# Mutations in a minibinder for a bacterial acyl carrier protein

The target is a bacterial acyl carrier protein.

Target sequence: MSVQHEIRQFIIDNFLMGQDSDDLKDDSSFLEEGVIDSTGVLELVGFLEENYNIKVEDEELIPENLDSIKNICAYIKLKRSN

Starting binder sequence: SEEEVEKREFSPKEEQILRGMYAYLERQLEEIIEKYNNGEIEEARKEIEKALRMARGLERELRQAEQEELRELLRSLRRLVRRMEELEEKINQ

Computed backbone of the complex, before any changes:
């Protein structure tokens, strides 16, 4: 299962229960859509660290890395290359 | 309406995330202003609408904050929203 699919499934399972997830595109902004708040970002980070064996540094908790499925996938690819 | 908002303390990590979201929106506005000034009007229009939705989402979260530092951030964000609304008005004229 691809990283993209795994991230999408996590978002659906944890933040979209009871809502139709078909409207969530890979480049949809979580902040714009109101899908994830600051506590949700911490839950997302915990998932990423555990599932992909990476360490998310405090200065990396920024929308450029985390505000969409597309951004998260790029971030994980970068972290795994190191 | 703020008086009816349930308040809570945000953790240091949550505060860092909220400050990062604010800084991101500041950067977005500057980029949109540049596009508008360069004549990219339709792109600027789409982007300012998106930025305003993001900023209002952040505002809703910050309205829950008890900490004075985050109340100050909320005031800064409201000024940023006003700047965004002014640009949106210009773009849509």
């Amino acid at each position: 299962m691809s990283v993209q699919h795994e991230i999408r499934q996590f978002i659906i399972d944890n933040f979209l229960m009871g809502q139709d997830s078909d409207d969530l595109k890979d480049d949809s902004s979580f902040l714009e859509e109101g899908v994830i708040d600051s506590t949700g970002v911490l839950e997302l980070v915990g998932f990423l660290e555990e599932n992909y064996n990476i360490k998310v540094e405090d200065e990396e908790l920024i929308p450029e890395n985390l505000d969409s499925i597309k951004n998260i996938c790029a971030y994980i690819k970068l972290k795994r290359s190191n | 309406s703020e008086e009816e908002v349930e308040k809570r303390e945000f953790s240091p990590k949550e505060e860092q995330i909220l400050r990062g979201m604010y800084a991101y929106l500041e950067r977005q506005l500057e980029e949109i202003i540049e596009k508008y000034n360069n004549g990219e009007i339709e792109e600027a229009r789409k982007e300012i609408e998106k930025a305003l939705r993001m900023a209002r989402g952040l505002e809703r979260e910050l309205r829950q904050a008890e900490q004075e530092e985050l109340r100050e951030l909320l005031r800064s964000l409201r000024r940023l929203v006003r700047r965004m609304e002014e640009l949106e008005e210009k773009i849509n004229q």

All structures and binding outcomes described here are computed rather than measured.

## Round 1: I17V/Q67S

The I17V/Q67S variant is predicted to engage the target far more strongly than the starting design, and it becomes the reference. In the binder's first helix, Val17 rests against the same target residues as Ile17: Ser38, Val41, Leu42 and Leu61. Valine is one carbon smaller and may fit this largely hydrophobic patch more easily. Binder loop position 67 makes no lasting target contact as either glutamine or serine. This round alone cannot divide the credit between the mutations.

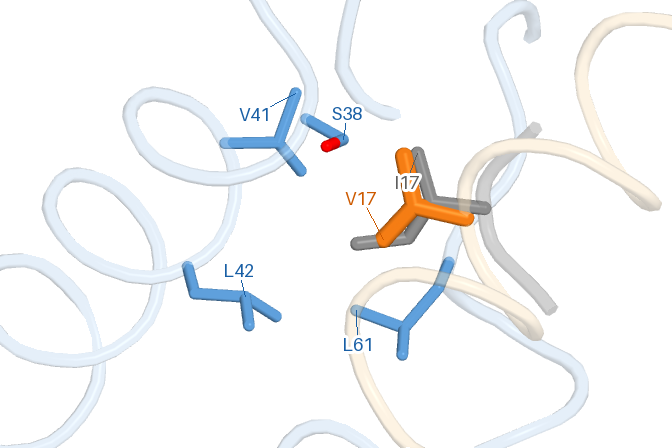
I17V beside target Ser38, Val41, Leu42 and Leu61, with the old side chain in gray, the new one in orange and target residues in blue. Throughout, dashed lines are the polar contacts of just the one model drawn; only those that persist from model to model count as bonds in the text.

## Round 2: R8L/Y24Q

As far as predicted binding goes, R8L/Y24Q is highly detrimental. In the reference, the binder's loop residue Arg8 hydrogen-bonds to target Thr39, and Tyr24 in the first helix lies against target Pro63 and Glu64. The variant cannot be placed reliably on the target. Leucine has no hydrogen-bonding side chain and glutamine lacks a ring to cover the proline, so either mutation could be responsible.

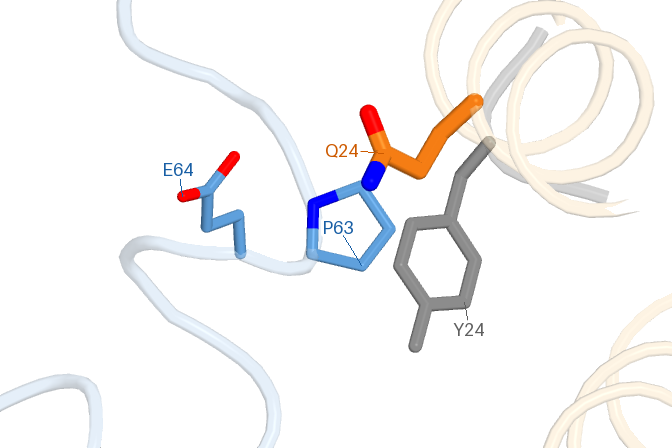
Y24Q with target Pro63 and Glu64.

## Round 3: E14D

Carrying E14D, the binder is predicted to be much weaker than the reference. Glu14, in its first helix, leans on target Ser38 and Leu42 and hydrogen-bonds to Thr39. Asp14 gives up that packing for hydrogen bonds to Ser38 and Thr39, including the Thr39 backbone, while binder Arg8 gains a salt bridge to target Asp37. The added polar contacts apparently cannot replace the reach and packing of the longer side chain.

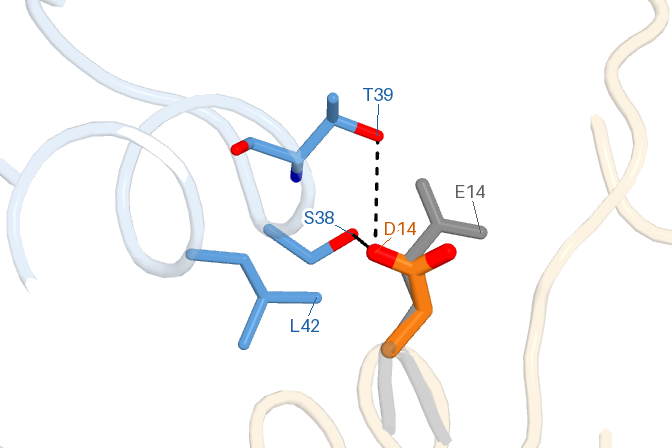
E14D with target Ser38, Thr39 and Leu42.

## Round 4: L18G/Y24H

Relative to the reference, L18G/Y24H greatly weakens the predicted association. The binder's Leu18 normally touches target Ser38, and its Tyr24 covers Pro63 and Glu64, but the variant has no dependable bound arrangement. Glycine may destabilize the first helix, and histidine offers a smaller, more polar ring. Both poor double mutants so far remove Tyr24, which hints at its importance without isolating it.

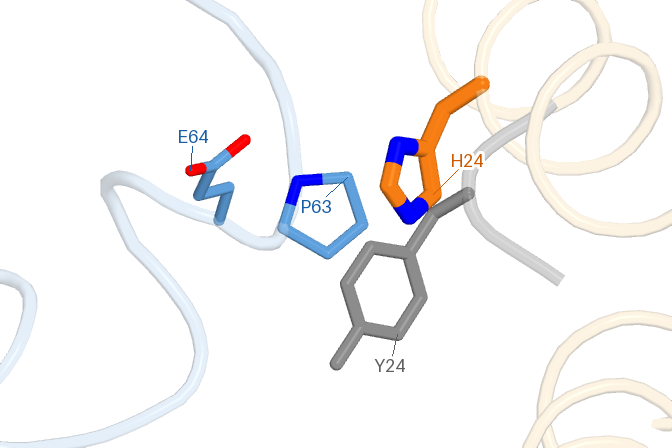
Y24H with target Pro63 and Glu64.

## Round 5: F10L

In the predictions, F10L seems to disfavor complex formation relative to the reference. Position 10 lies in a binder loop and only grazes target Ser38, whether it holds phenylalanine or leucine. The contacts do not explain the loss.

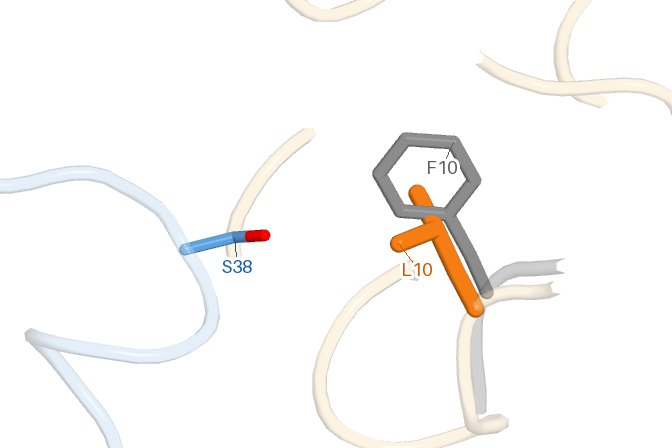
F10L with target Ser38.

## Round 6: M21Q

With M21Q, the binder is expected to grip the target better, and this variant becomes the reference. Met21, in the first helix, sits against target Leu31. Gln21 keeps that contact and also reaches Pro63. Glutamine is similar in length to methionine but ends in an amide, which may suit a partly exposed site while its methylene groups still provide packing.

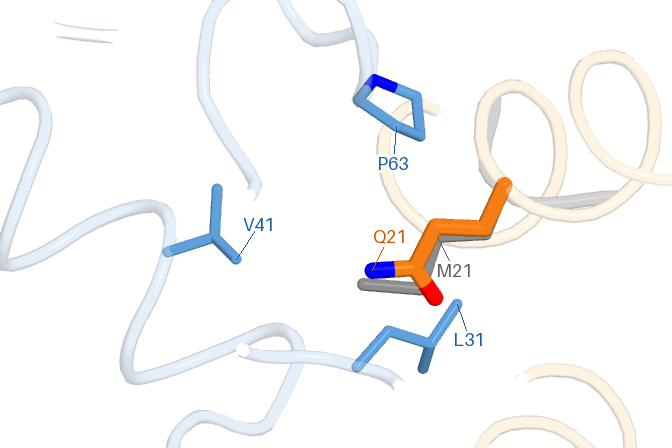
M21Q with target Leu31, Val41 and Pro63.

## Round 7: E14I

The E14I variant is predicted to engage the target less strongly than the reference. Binder Glu14 here contacts target Ser38 and Thr39 and hydrogen-bonds to the latter. Ile14 touches both, as well as Leu42, but cannot form the hydrogen bond. Binder Gln16 also loses its hydrogen bond to the target's Asp58 backbone. Taken with E14D, this suggests that position 14 needs both packing and a polar tip, a combination that glutamate supplies.

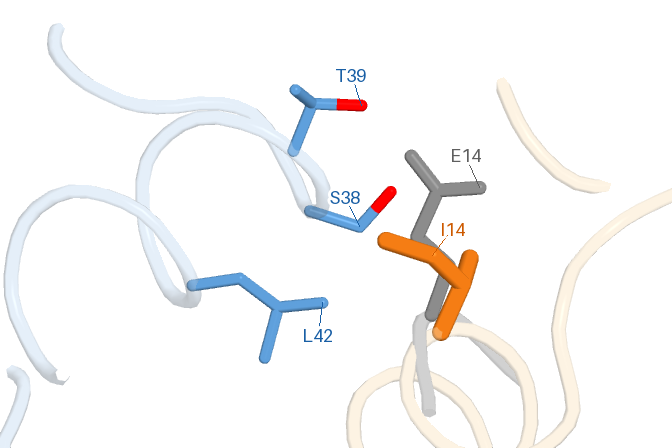
E14I with target Ser38, Thr39 and Leu42.

## Round 8: V17I

For predicted binding, V17I is strongly detrimental. The restored isoleucine meets the same target residues as valine (Ser38, Val41, Leu42 and Leu61), but binder Gln21 loses its contact with target Pro63. The extra carbon may crowd the patch and shift the helix. Because this reversal changes position 17 alone, it supports valine as the main source of the gain in round 1.

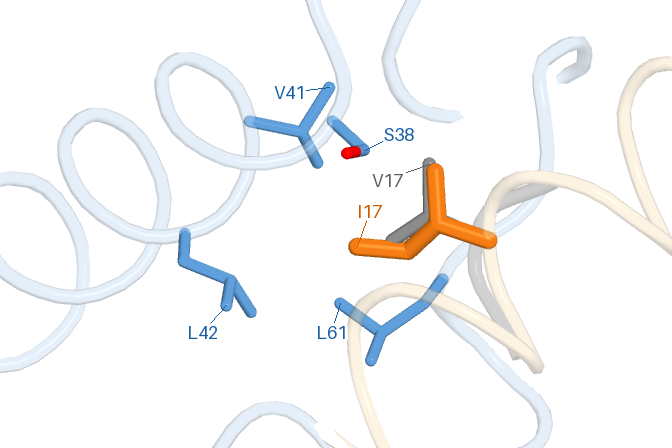
V17I with target Ser38, Val41, Leu42 and Leu61.

## Round 9: M54L

Carrying M54L, the design is predicted to be a far weaker binder than the reference. Met54 extends from the binder's second helix onto target Leu31 and Glu32. With leucine, the modelled complex is too uncertain to assign contacts. Both residues are hydrophobic, so shape is the likelier cause: flexible, unbranched methionine may conform to this target loop in a way that branched leucine cannot.

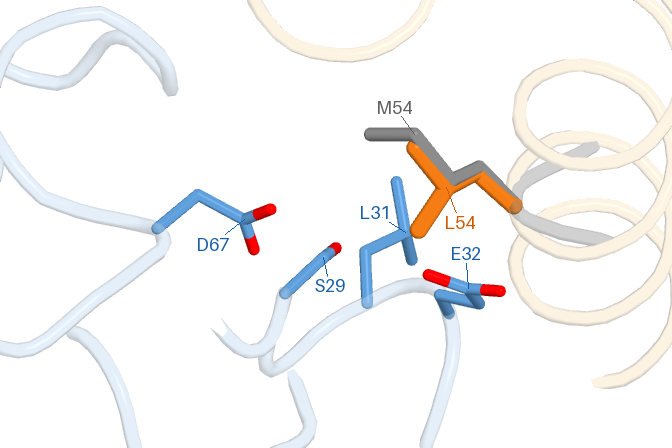
M54L laid onto the earlier design's pose, with target Ser29, Leu31, Glu32 and Asp67.

## Round 10: V17T

V17T sharply weakens the computed association relative to the reference. No reliable binding mode emerges, so the contacts of binder Thr17 are unknown. Threonine has nearly the shape of valine but would bring a hydroxyl up against target Val41, Leu42 and Leu61, whose side chains cannot hydrogen-bond to it. Together with V17I, this suggests that the patch selects for both small size and nonpolar character.

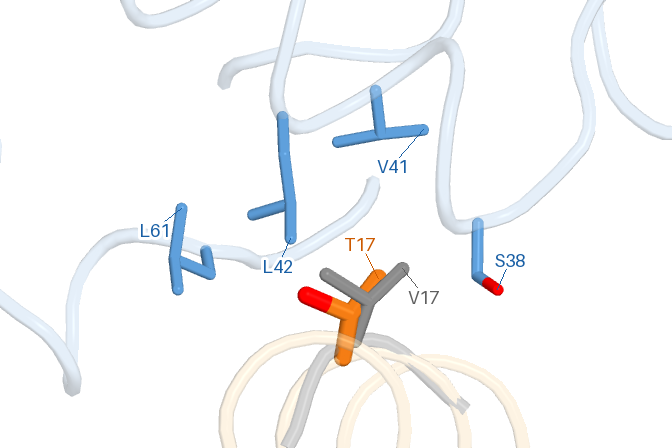
V17T laid onto the earlier design's pose, with target Ser38, Val41, Leu42 and Leu61.

## Round 11: L18F/K50R

Relative to the reference, L18F/K50R is predicted to disfavor complex formation heavily. Before mutation, binder Leu18 adjoins target Ser38, and Lys50 in the second helix lies along target Glu32. Afterward, the binder's placement is uncertain. Phenylalanine may be too bulky, or arginine's broader head may fit poorly despite keeping the positive charge. The two effects cannot be separated.

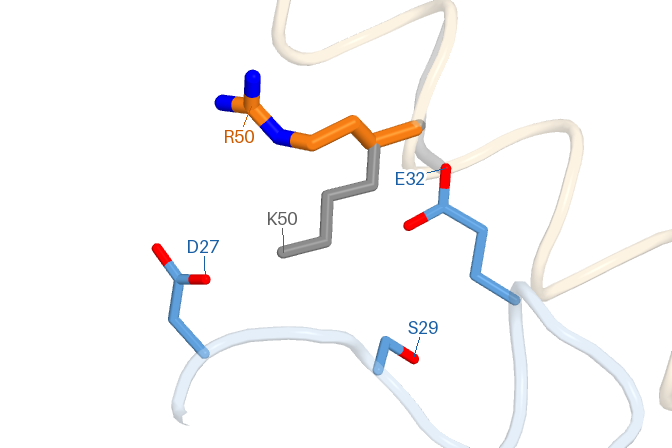
K50R laid onto the earlier design's pose, with target Asp27, Ser29 and Glu32.

## Round 12: L58M

With L58M, the binder's predicted grip is about the same, and the reference is unchanged. Both side chains, in the binder's second helix, merely brush target Leu31, so exchanging one hydrophobic residue for another plausibly matters little. The hydrogen bond from binder Gln16 to the target's Asp58 backbone disappears without evident cost, which makes it an unlikely explanation for the E14I result.

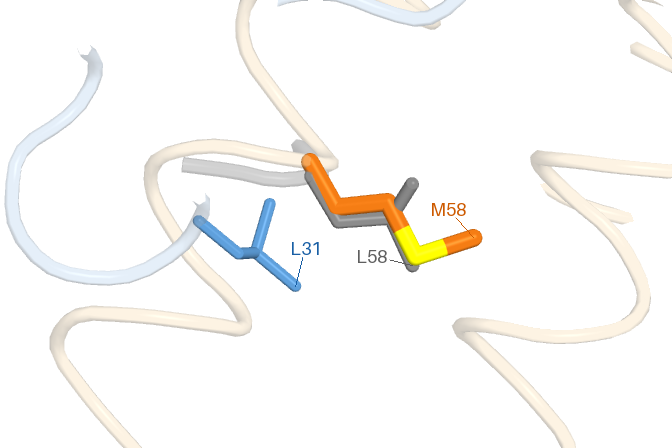
L58M with target Leu31.

## Round 13: G57N

The G57N variant is predicted to engage the target more strongly than the reference and takes its place. Gly57, in the binder's second helix, makes only marginal contact with target Leu31. Asn57 spans the gap and hydrogen-bonds to the backbone of Leu31 and Glu32, while binder Glu14 regains contact with target Leu42. A loop often leaves backbone groups free to pair with an amide, which may account for the gain. Replacing glycine could also steady the helix.

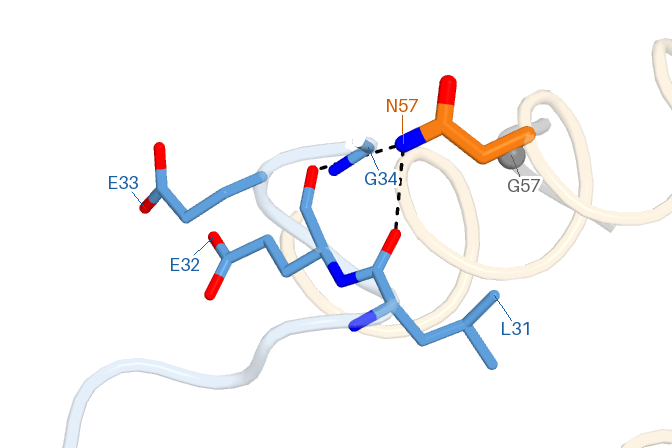
G57N with target Leu31, Glu32, Glu33 and Gly34.

## Round 14: N57F

In terms of predicted binding, N57F is neutral, and Asn57 is retained. Binder Phe57 cannot make the backbone hydrogen bonds and instead spreads over target Leu31, Gly34, Ile36 and Asp37. Broad packing seems to compensate for the lost polar contacts. The advantage over glycine may therefore come from reaching this stretch of the target by either means.

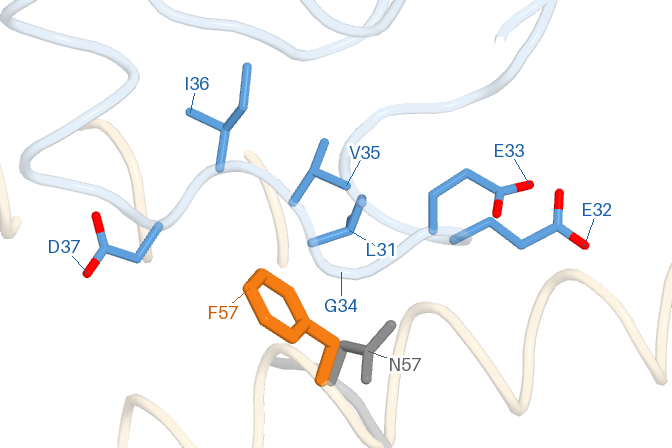
N57F with the target segment from Leu31 to Asp37.

## Round 15: K46R

Carrying K46R, the binder is predicted to be essentially no different from the reference, which stays in place. Neither lysine nor arginine at this second-helix position makes persistent contact with the target. Little effect is expected from a swap that conserves charge away from the interface.

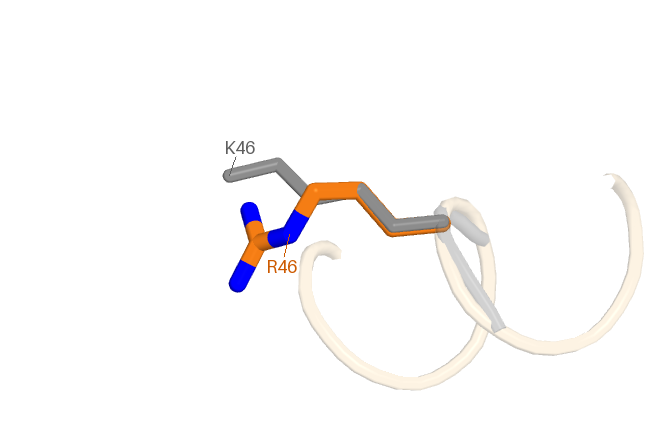
K46R, with no target residue close enough to be drawn.

## Round 16: L18T

Relative to the reference, L18T does not appreciably alter the predicted association and is not carried forward. Binder Leu18 rests on target Ser38, whereas the smaller Thr18 only skims it, so that contact appears to contribute little. Tolerance of threonine does not establish tolerance of glycine or phenylalanine, which appear only in the poorly performing double mutants.

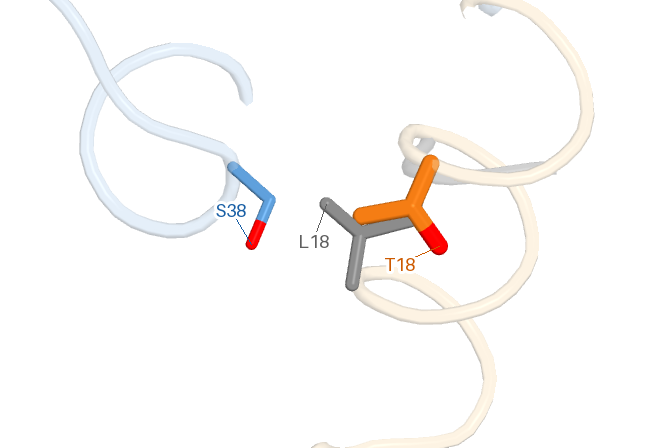
L18T with target Ser38.

## Round 17: G20H/S67Q

G20H/S67Q seems to leave predicted complex formation about where it is, and the reference stands. Gly20, in the binder's first helix, is only just within reach of target Leu61 and Pro63. His20 hydrogen-bonds to the target's Asp58 backbone and lies against Leu61 and Ile62, but binder Gln16 loses its own contact with Leu61. These changes may offset each other. Position 67 again makes no stable contact, although neither mutation is tested alone.

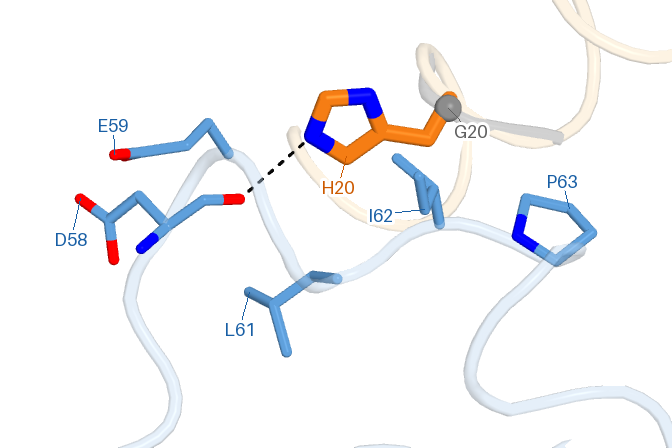
G20H with target Asp58, Glu59, Leu61, Ile62 and Pro63.

## Final design

The best design is the reference from round 13, carrying I17V/M21Q/G57N/Q67S. It is predicted to bind far better than the starting design, and its interface is modelled with confidence.

Final binder sequence: SEEEVEKREFSPKEEQVLRGQYAYLERQLEEIIEKYNNGEIEEARKEIEKALRMARNLERELRQAESEELRELLRSLRRLVRRMEELEEKINQ

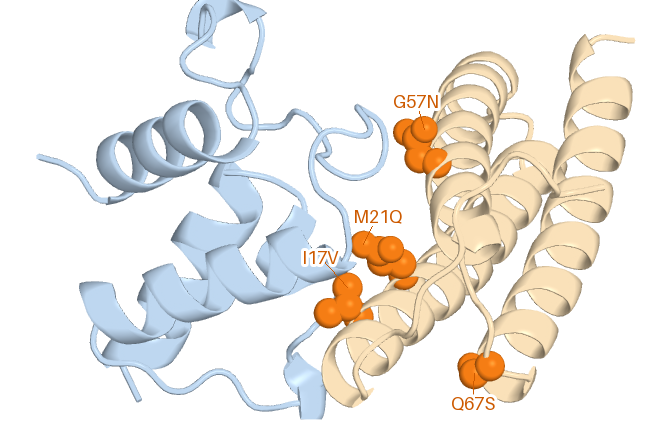
The whole final complex, with the target in pale blue, the binder in pale orange and the side chains that differ from the start as orange spheres.

## What the predictions favor against this target

On the binder's first helix, the predictions favor a small, nonpolar valine at position 17, facing target Ser38, Val41, Leu42 and Leu61. Position 14 does best with glutamate, which combines packing with a hydrogen bond to target Thr39. Glutamine is preferred to methionine at position 21 beside target Leu31, although its extra contact with Pro63 does not persist in the final model. Tyr24, over target Pro63 and Glu64, is worth keeping, with the caveat that it is only ever replaced alongside another residue.

On the second helix, the predictions favor flexible methionine at position 54, against target Leu31 and Glu32. Position 57 benefits from a side chain that reaches the same loop, through either asparagine's hydrogen bonds or phenylalanine's packing.

The final model also pairs binder Lys13, Arg27 and Arg53 with target Asp58, Glu64 and Glu32 in salt bridges. Binder Glu61 hydrogen-bonds to target Ser38, despite lying near the like-charged Asp37. None of these four binder positions is varied, so their contributions are untested.

The predictions argue against enlarging Val17 or making it polar, shortening Glu14 or removing its polar tip, and placing leucine at position 54 or 10. They tolerate L18T, K46R and L58M, all at sites with little or no target contact. Extra contacts alone are a poor guide here, since close fits at positions 14, 17 and 54 appear to matter more.